The starting design is an antibody Fv that sits on its target, an amino acid-binding protein, using loops from both its heavy chain (HC) and its light chain (LC).

Target: MNIESITKVTQDIVLEGNKPAKEVAQTIGKPYSTLLREINPFDDNAKLGAGTLMDILKATNEVRPLEYIAQCIGYTLKPRVN

Starting design: VH: QVQLQESGPGLVKPSETLSLTCTVSGFSMSLSGLHWVRQAPGKGLEWLGVINDLGNTKYNTPFTSRLTISVDTSKNQFSLKLSSVTAADTAVYYCARNYKGGEFHWGQGTLVTVSS VL: EIVLTQSPDFQSVTPKEKVTITCRASQNVVYELHWYQQKPDQSPKLLIKHASELLSGIPSRFSGSGSGTDFTLTINSLEAEDAATYYCQQDSTMRYTFGQGTKLEIK

Modelled complex:
């Protein structure tokens, strides 16, 4: 499993998402520069914490980083059924 | 509309340094991946390396001793230098950027010939 | 380094036939595998991203499948304009790699 890949997929949804990346940072309560450092996949010591990842997923309504994690351990995601 | 354009000499002598510049227009992102890819005549695509706006780089392993990629964000340019070239380095060189996960926007490519 | 091995290297194909191209990764790339088409003297063109996501404007005869290490590009009914070289490419890390390519020709 490659931490760089999880960070890369997370950066993709922050930068590609429907919400500007600065608004994502504000929504999750982090300075923009701090968010950018934490999602930098070039940093081999990237420090994307599970709490920050959860906040990003909620702020963007994207699931791709979680789908990536699930597939790495042999599972797939299924949406909840009402 | 994003445009990437490669520029630089089309002919380089053996043992010298191949130097190319890519100018990006129509879009600028601080963390976008900016890539160089080459293709020798009749051969496949070969990824060379990537740089972001902060100057962080990753290089393809065979090139780590000869390749330098740099960026000048004030000019929307990134560049490639490949030292000690031989005929094996003759190729079409493409610059490309990540636009969205899994998607490159490609330049048109420029042929560089290494010949005496 | 993650090596991508395509099969076959070359295939000569009659129009309307089904074509299957495979790509095998030396390490698990999950679904971070993409398919490009390249015609002579052109830049590569993305067909499919994330193993199976067909890009807008690409004909529906193209499809992709697989995850992990084994991936397939399928052209269900080959058209003359599909004669090209096809590459798989992975970006599961910041060190990208391409497969060696599969050249399709029309009989």
């Amino acid at each position: 499993m490659n931490i760089e890949s999880i960070t890369k997929v997370t950066q993709d949804i922050v930068l590609e998402g429907n919400k500007p990346a600065k608004e994502v940072a504000q929504t999750i309560g982090k300075p923009y520069s701090t968010l950018l450092r934490e999602i930098n996949p070039f940093d081999d010591n990237a420090k994307l914490g599970a709490g920050t990842l959860m906040d990003i997923l909620k702020a963007t309504n994207e699931v791709r980083p979680l789908e990536y994690i699930a597939q790495c351990i042999g599972y797939t995601l299924k949406p909840r059924v009402n | 509309q994003v445009q990437l354009q490669e520029s630089g000499p089309g002919l380089v002598k053996p043992s010298e340094t191949l130097s190319l510049t890519c100018t990006v227009s129509g879009f600028s992102m601080s963390l976008s991946g900016l890539h160089w890819v080459r293709q020798a005549p009749g051969k496949g695509l070969e990824w060379l390396g990537v740089i972001n706006d902060l100057g962080n780089t990753k290089y393809n392993t065979p090139f780590t001793s000869r390749l330098t990629i740099s960026v000048d964000t004030s000019k929307n340019q990134f560049s490639l230098k490949l030292s000690s070239v031989t005929a094996a380095d003759t190729a079409v060189y493409y610059c490309a950027r990540n636009y969205k996960g899994g998607e490159f926007h490609w330049g048109q490519g420029t042929l560089v010939t290494v010949s005496s | 380094e993650i090596v991508l091995t395509q099969s076959p290297d070359f295939q000569s194909v009659t129009p309307k036939e089904k074509v299957t191209i495979t790509c095998r990764a030396s390490q698990n790339v999950v679904y971070e595998l993409h398919w490009y088409q390249q015609k002579p003297d052109q830049s590569p063109k993305l067909l499919i991203k994330h193993a199976s996501e067909l890009l807008s404007g690409i004909p529906s005869r193209f499809s992709g499948s697989g995850s992990g290490t084994d991936f397939t590009l399928t052209i269900n009914s080959l058209e003359a304009e599909d004669a090209a070289t096809y590459y798989c490419q992975q970006d599961s890390t910041m060190r990208y790699t391409f497969g060696q390519g599969t050249k399709l020709e029309i009989k």

Numbering runs sequentially along each chain, and binder residues carry HC or LC. All structures and binding changes here are a computational model's predictions, not experimental observations.

CDR-H2 gathers around a target loop. HC Val50, HC Asn52, HC Asn56 and HC Lys58 all lie against the target's Phe42, with a hydrogen bond to Asn40 and a salt bridge to Asp44 alongside. CDR-H3 reaches the target's Glu16. On the light chain, CDR-L3 meets the target helix bearing Glu4, Ser5 and Lys8, while CDR-L1 covers the helical stretch from Arg64 to Gln71. Each mutant is made from, and compared with, the best design so far: the incumbent.

HC Asn52→Arg is predicted to bind far more weakly. The asparagine rests against the target's Phe42, and with arginine there the model cannot place the antibody reliably. A long, charged side chain may be hard to fit beside the ring.

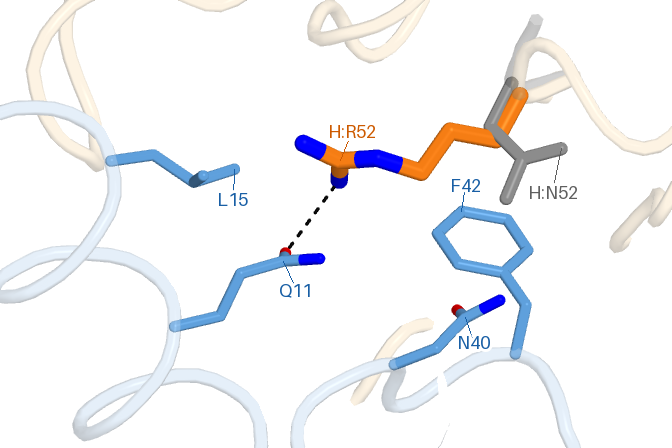
HC Asn52→Arg, with the old side chain in gray, the new one in orange, and target Gln11, Leu15, Asn40 and Phe42 in blue. The close-ups each come from a single predicted structure, whose polar contacts are dashed; the text counts only contacts that most of the models share.

HC Val50→Phe scores far below the incumbent. Valine offers a compact, nonpolar surface to the target's Phe42. Two aromatic rings can pack well given room, but this mutant has no dependable bound structure, which suggests that the room is lacking.

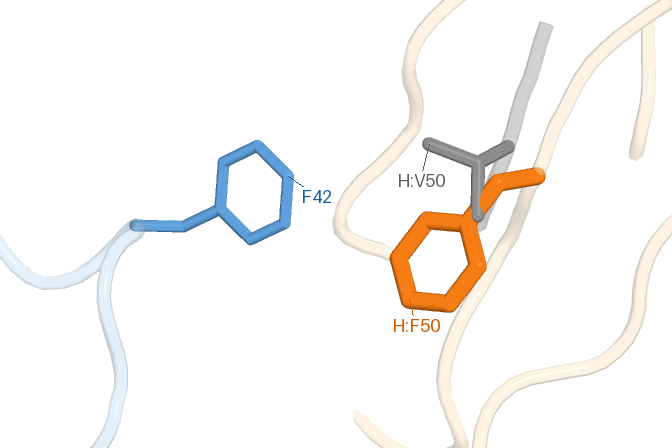
HC Val50→Phe beside target Phe42.

LC Val30→Tyr is expected to hurt badly. This CDR-L1 valine sits against the target's Tyr68 and Gln71. The much larger tyrosine may crowd that helix, though the resulting complex is too uncertain to show it.

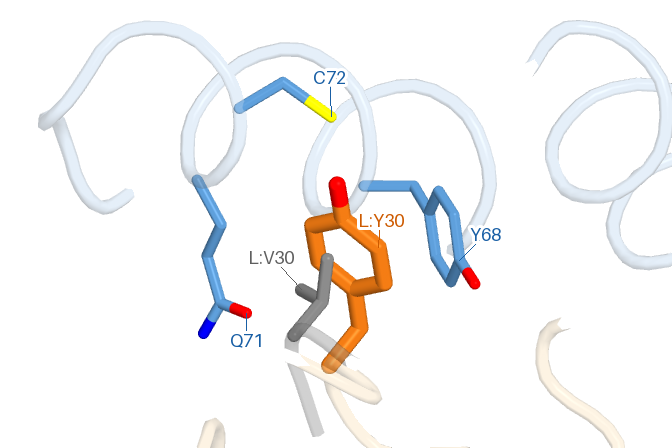
LC Val30→Tyr with target Tyr68, Gln71 and Cys72.

With HC Lys58→Trp, the antibody is much less likely to bind, by the model. Lysine does two jobs, lying along the target's Phe42 and forming a salt bridge with its Asp44. The mutant cannot be positioned with confidence, but tryptophan is bulky and has no charge to offer the aspartate, so both jobs plausibly suffer.

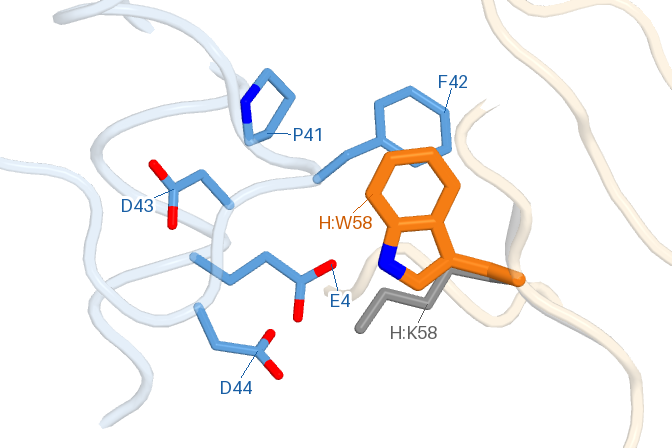
HC Lys58→Trp, laid onto the earlier design's pose, with target Glu4, Pro41, Phe42, Asp43 and Asp44.

HC Asn52→Leu is expected to be a far weaker binder. Leucine might seem a natural partner for the target's Phe42, yet replacing the asparagine that touches the ring again leaves no trustworthy complex. Since both a charged and a nonpolar replacement fare poorly, the position may need asparagine's compact shape or its amide.

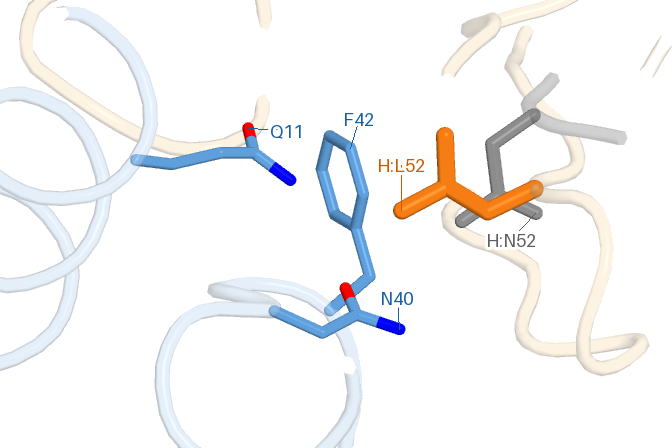
HC Asn52→Leu with target Gln11, Asn40 and Phe42.

LC Glu32→Ser is predicted to bind more tightly. The CDR-L1 glutamate only grazes the target's Val9 and Arg64, whereas serine makes a hydrogen bond to its Tyr68. A charge at an interface is costly without a good partner, so a small hydroxyl that finds one is probably the better fit. This mutant becomes the incumbent.

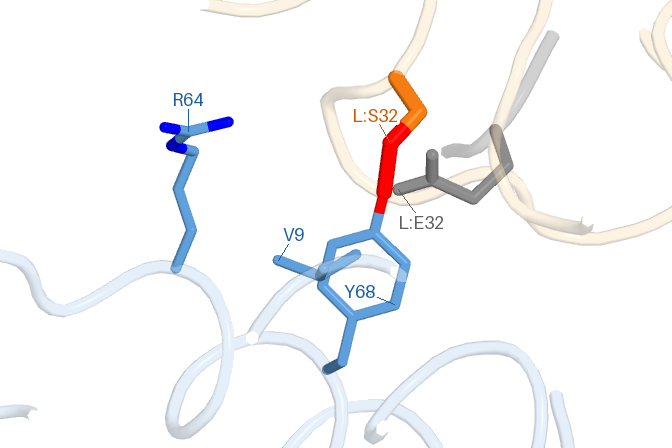
LC Glu32→Ser with target Val9, Arg64 and Tyr68.

HC Leu31→Ser scores below the new incumbent. The leucine, in CDR-H1, makes a hydrophobic contact with the target's Leu36, while serine merely brushes its Leu15. The backbone of HC Gly101 picks up a hydrogen bond to target Glu16, present at the start but absent in the incumbent. That apparently cannot make up for the lost nonpolar packing.

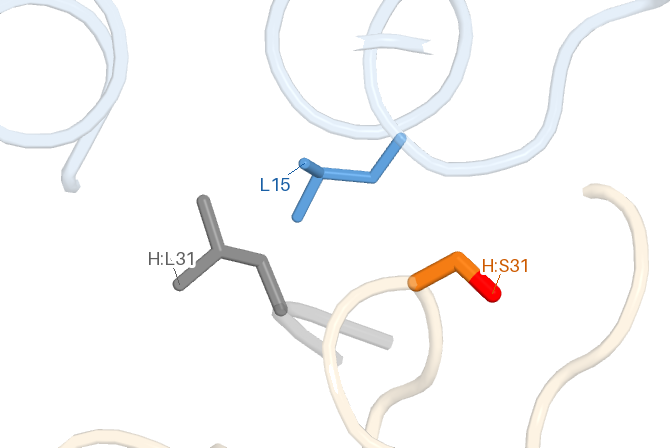
HC Leu31→Ser near target Leu15, with the old binder laid onto the new pose.

In CDR-H3, HC Tyr99→Arg is expected to hurt. Neither side chain does much directly: tyrosine skims the target's Glu16, and arginine its Leu15. Elsewhere, HC Gly101 bonds to target Glu16, LC Ser92 meets target Tyr68, and LC Asp91 takes over from LC Tyr96 in packing against target Lys8. These shifts do not explain the decline.

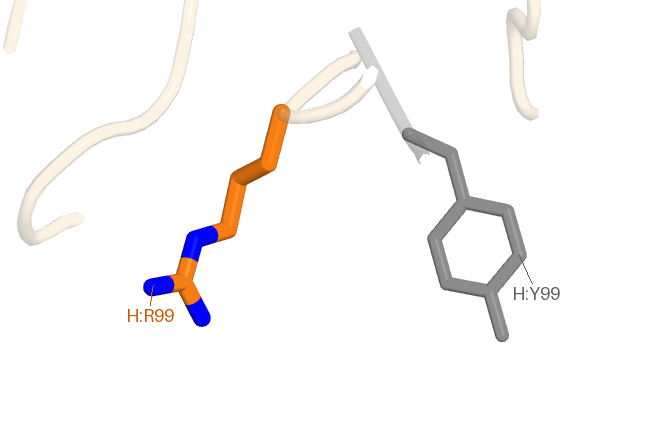
HC Tyr99→Arg, with the old binder laid onto the new pose.

HC Gly101→Ala scores about level with the incumbent. The glycine hardly reaches the target's Glu16, while alanine makes a backbone hydrogen bond to it, and HC Leu31 and HC Tyr99 settle against target Leu15. However, LC Met94 loses its packing with target Glu4, as does LC Tyr96 with target Lys8. Gains and losses may cancel, and glycine stays.

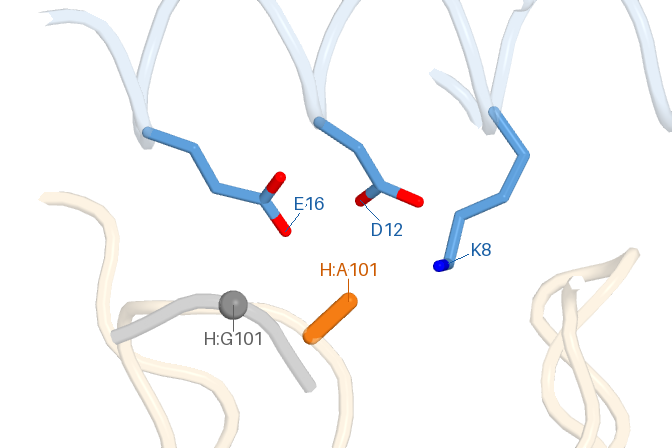
HC Gly101→Ala with target Lys8, Asp12 and Glu16, the old binder laid onto the new pose.

LC Met94→Trp is predicted to bind much more weakly. This CDR-L3 methionine spans two parts of the target, touching Glu4 and Lys8 on the helix and Pro41 and Phe42 on the loop, with a backbone hydrogen bond to Glu4 as well. The model finds no convincing arrangement with tryptophan. A rigid double ring probably cannot follow the space that a slim, flexible chain fills.

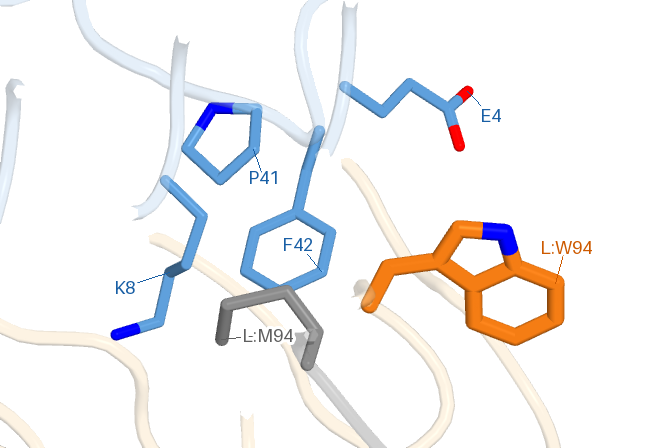
LC Met94→Trp among target Glu4, Lys8, Pro41 and Phe42.

HC Thr57→Ser is expected to make little difference. Both residues have only a glancing contact with the target's Phe42, so threonine's extra methyl group seems to matter little. HC Lys100 gains a contact with target Asn18 to no evident benefit, and the change is not kept.

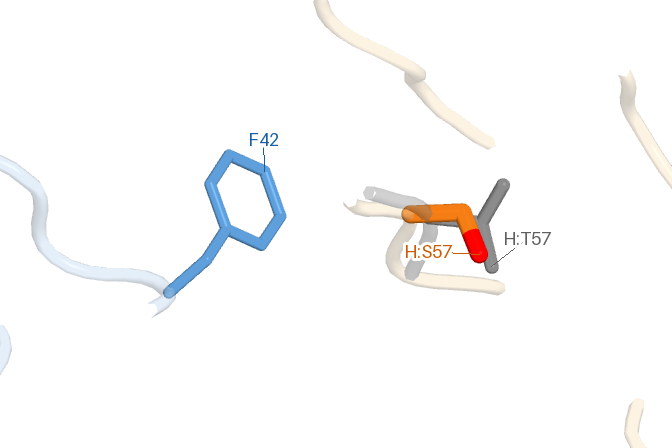
HC Thr57→Ser beside target Phe42.

LC Asp91→Lys leaves the antibody about as likely to bind, by the model. The aspartate forms a salt bridge with the target's Lys8 but also lies near its negatively charged Asp12. Lysine gives up both the attraction and that repulsion while keeping the backbone hydrogen bond to target Lys8, and LC Ser92 gains packing against target Tyr68. The mixed charges here may be why a reversal is tolerated. The incumbent keeps its aspartate.

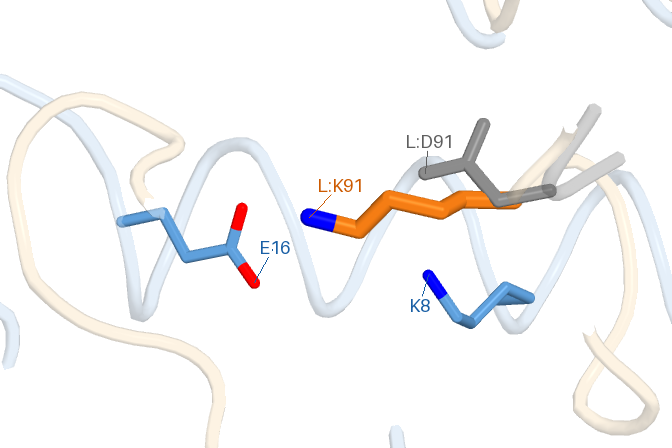
LC Asp91→Lys with target Lys8 and Glu16.

HC Lys100→Gly is expected to help. Lysine leans on the target's Glu16, while glycine makes only faint contact with its Asp12, Leu15 and Glu16. The gains come from other residues: HC Gly101 forms a backbone hydrogen bond to target Asp12, and HC Leu31 and HC Tyr99 close onto target Leu15, although LC Met94 lets go of target Glu4. Removing the side chain may let CDR-H3 fit the helix more closely. The change joins LC Glu32→Ser in the incumbent.

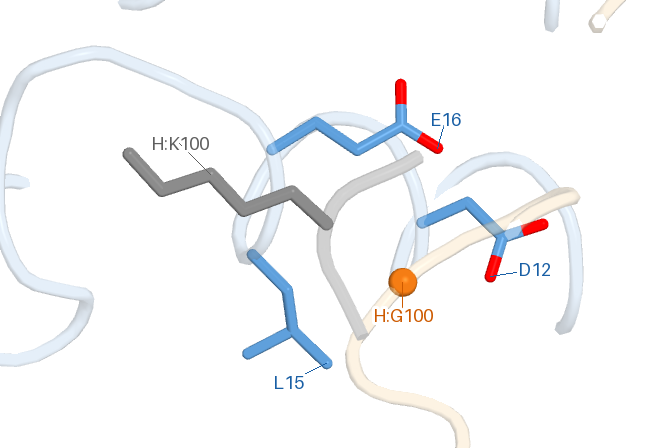
HC Lys100→Gly with target Asp12, Leu15 and Glu16, the old binder laid onto the new pose.

HC Asn56→Gln is expected to be a stronger binder. In the incumbent, the asparagine touches the target's Phe42 but lacks the hydrogen bond to Asn40 that it made at the start. Glutamine makes both contacts, perhaps because one more methylene puts the same amide within easier reach. LC Met94 also regains its hold on target Glu4, and LC Asp91 replaces LC Tyr96 in packing against target Lys8. This change is carried forward too.

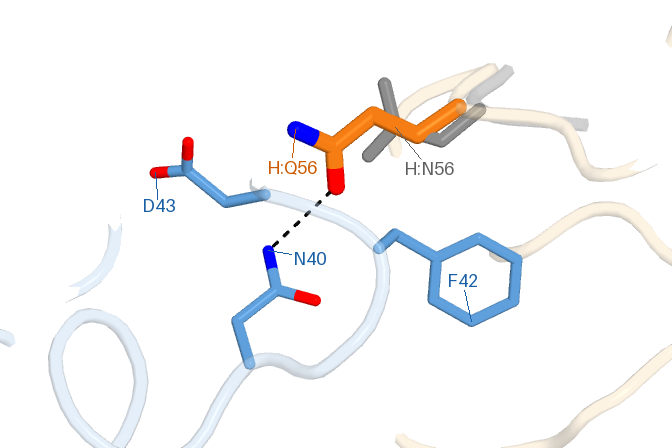
HC Asn56→Gln with target Asn40, Phe42 and Asp43.

HC Gly100→Lys, which puts the lysine back, scores below the incumbent. Like the glycine, it has little direct contact, just brushing the target's Glu16 and Gly17. But HC Gly101 loses its bond to target Asp12, HC Tyr99 comes off target Leu15, and the salt bridge from HC Lys58 to target Asp44 breaks. This supports the idea that glycine helps through the fit of the surrounding loop, and it stays.

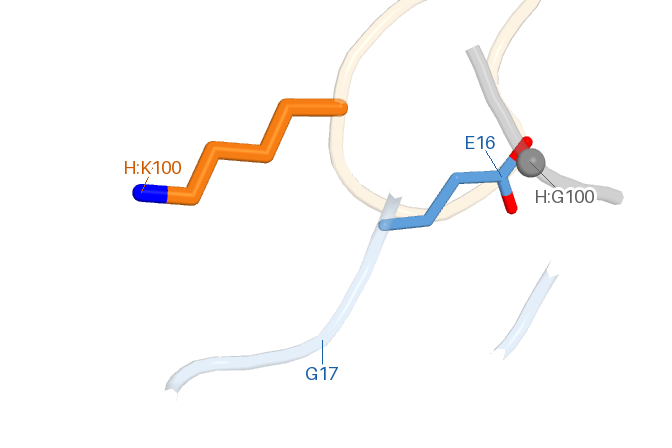
HC Gly100→Lys with target Glu16 and Gly17, the old binder laid onto the new pose.

The best design of the series is LC Glu32→Ser / HC Lys100→Gly / HC Asn56→Gln. It is predicted to bind far more tightly than the start, and the model is confident of its interface.

Final design: VH: QVQLQESGPGLVKPSETLSLTCTVSGFSMSLSGLHWVRQAPGKGLEWLGVINDLGQTKYNTPFTSRLTISVDTSKNQFSLKLSSVTAADTAVYYCARNYGGGEFHWGQGTLVTVSS VL: EIVLTQSPDFQSVTPKEKVTITCRASQNVVYSLHWYQQKPDQSPKLLIKHASELLSGIPSRFSGSGSGTDFTLTINSLEAEDAATYYCQQDSTMRYTFGQGTKLEIK

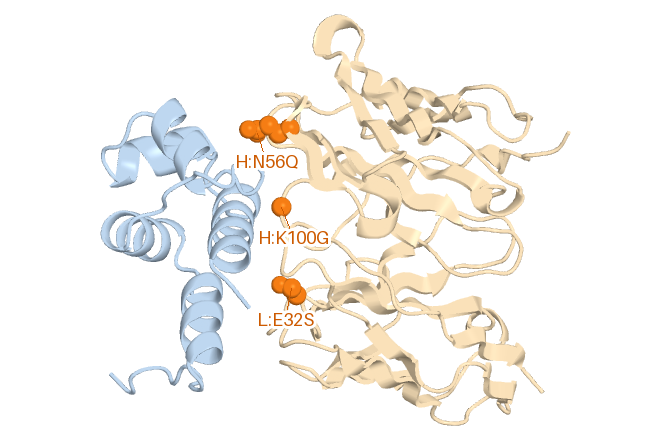
The whole final complex, with the target in pale blue, the binder in pale orange, and side chains that differ from the start as orange spheres.

What does this target want from a binder? The predictions favor a close fit around its Phe42, made from a compact HC Val50 and HC Asn52, a flexible LC Met94, and HC Lys58, whose charge also pairs with target Asp44. At HC 56 they prefer glutamine, which touches the ring and reaches target Asn40.

Along the helices, they favor a small nonpolar residue at LC 30 and a small hydroxyl at LC 32, both facing target Tyr68. Leucine at HC 31 and tyrosine at HC 99 cover target Leu15, with the leucine also meeting target Leu36. Glycine suits HC 100, apparently helping the next residue's backbone bond to target Asp12. There is some latitude for serine at HC 57, alanine at HC 101 and either charge at LC 91.

Above all, the predictions argue against large aromatic replacements at HC 50, HC 58, LC 30 and LC 94, and against arginine or leucine at HC 52. They also disfavor shrinking HC 31 to serine, and placing arginine at HC 99 or lysine at HC 100, however inviting the target's nearby acidic residues look.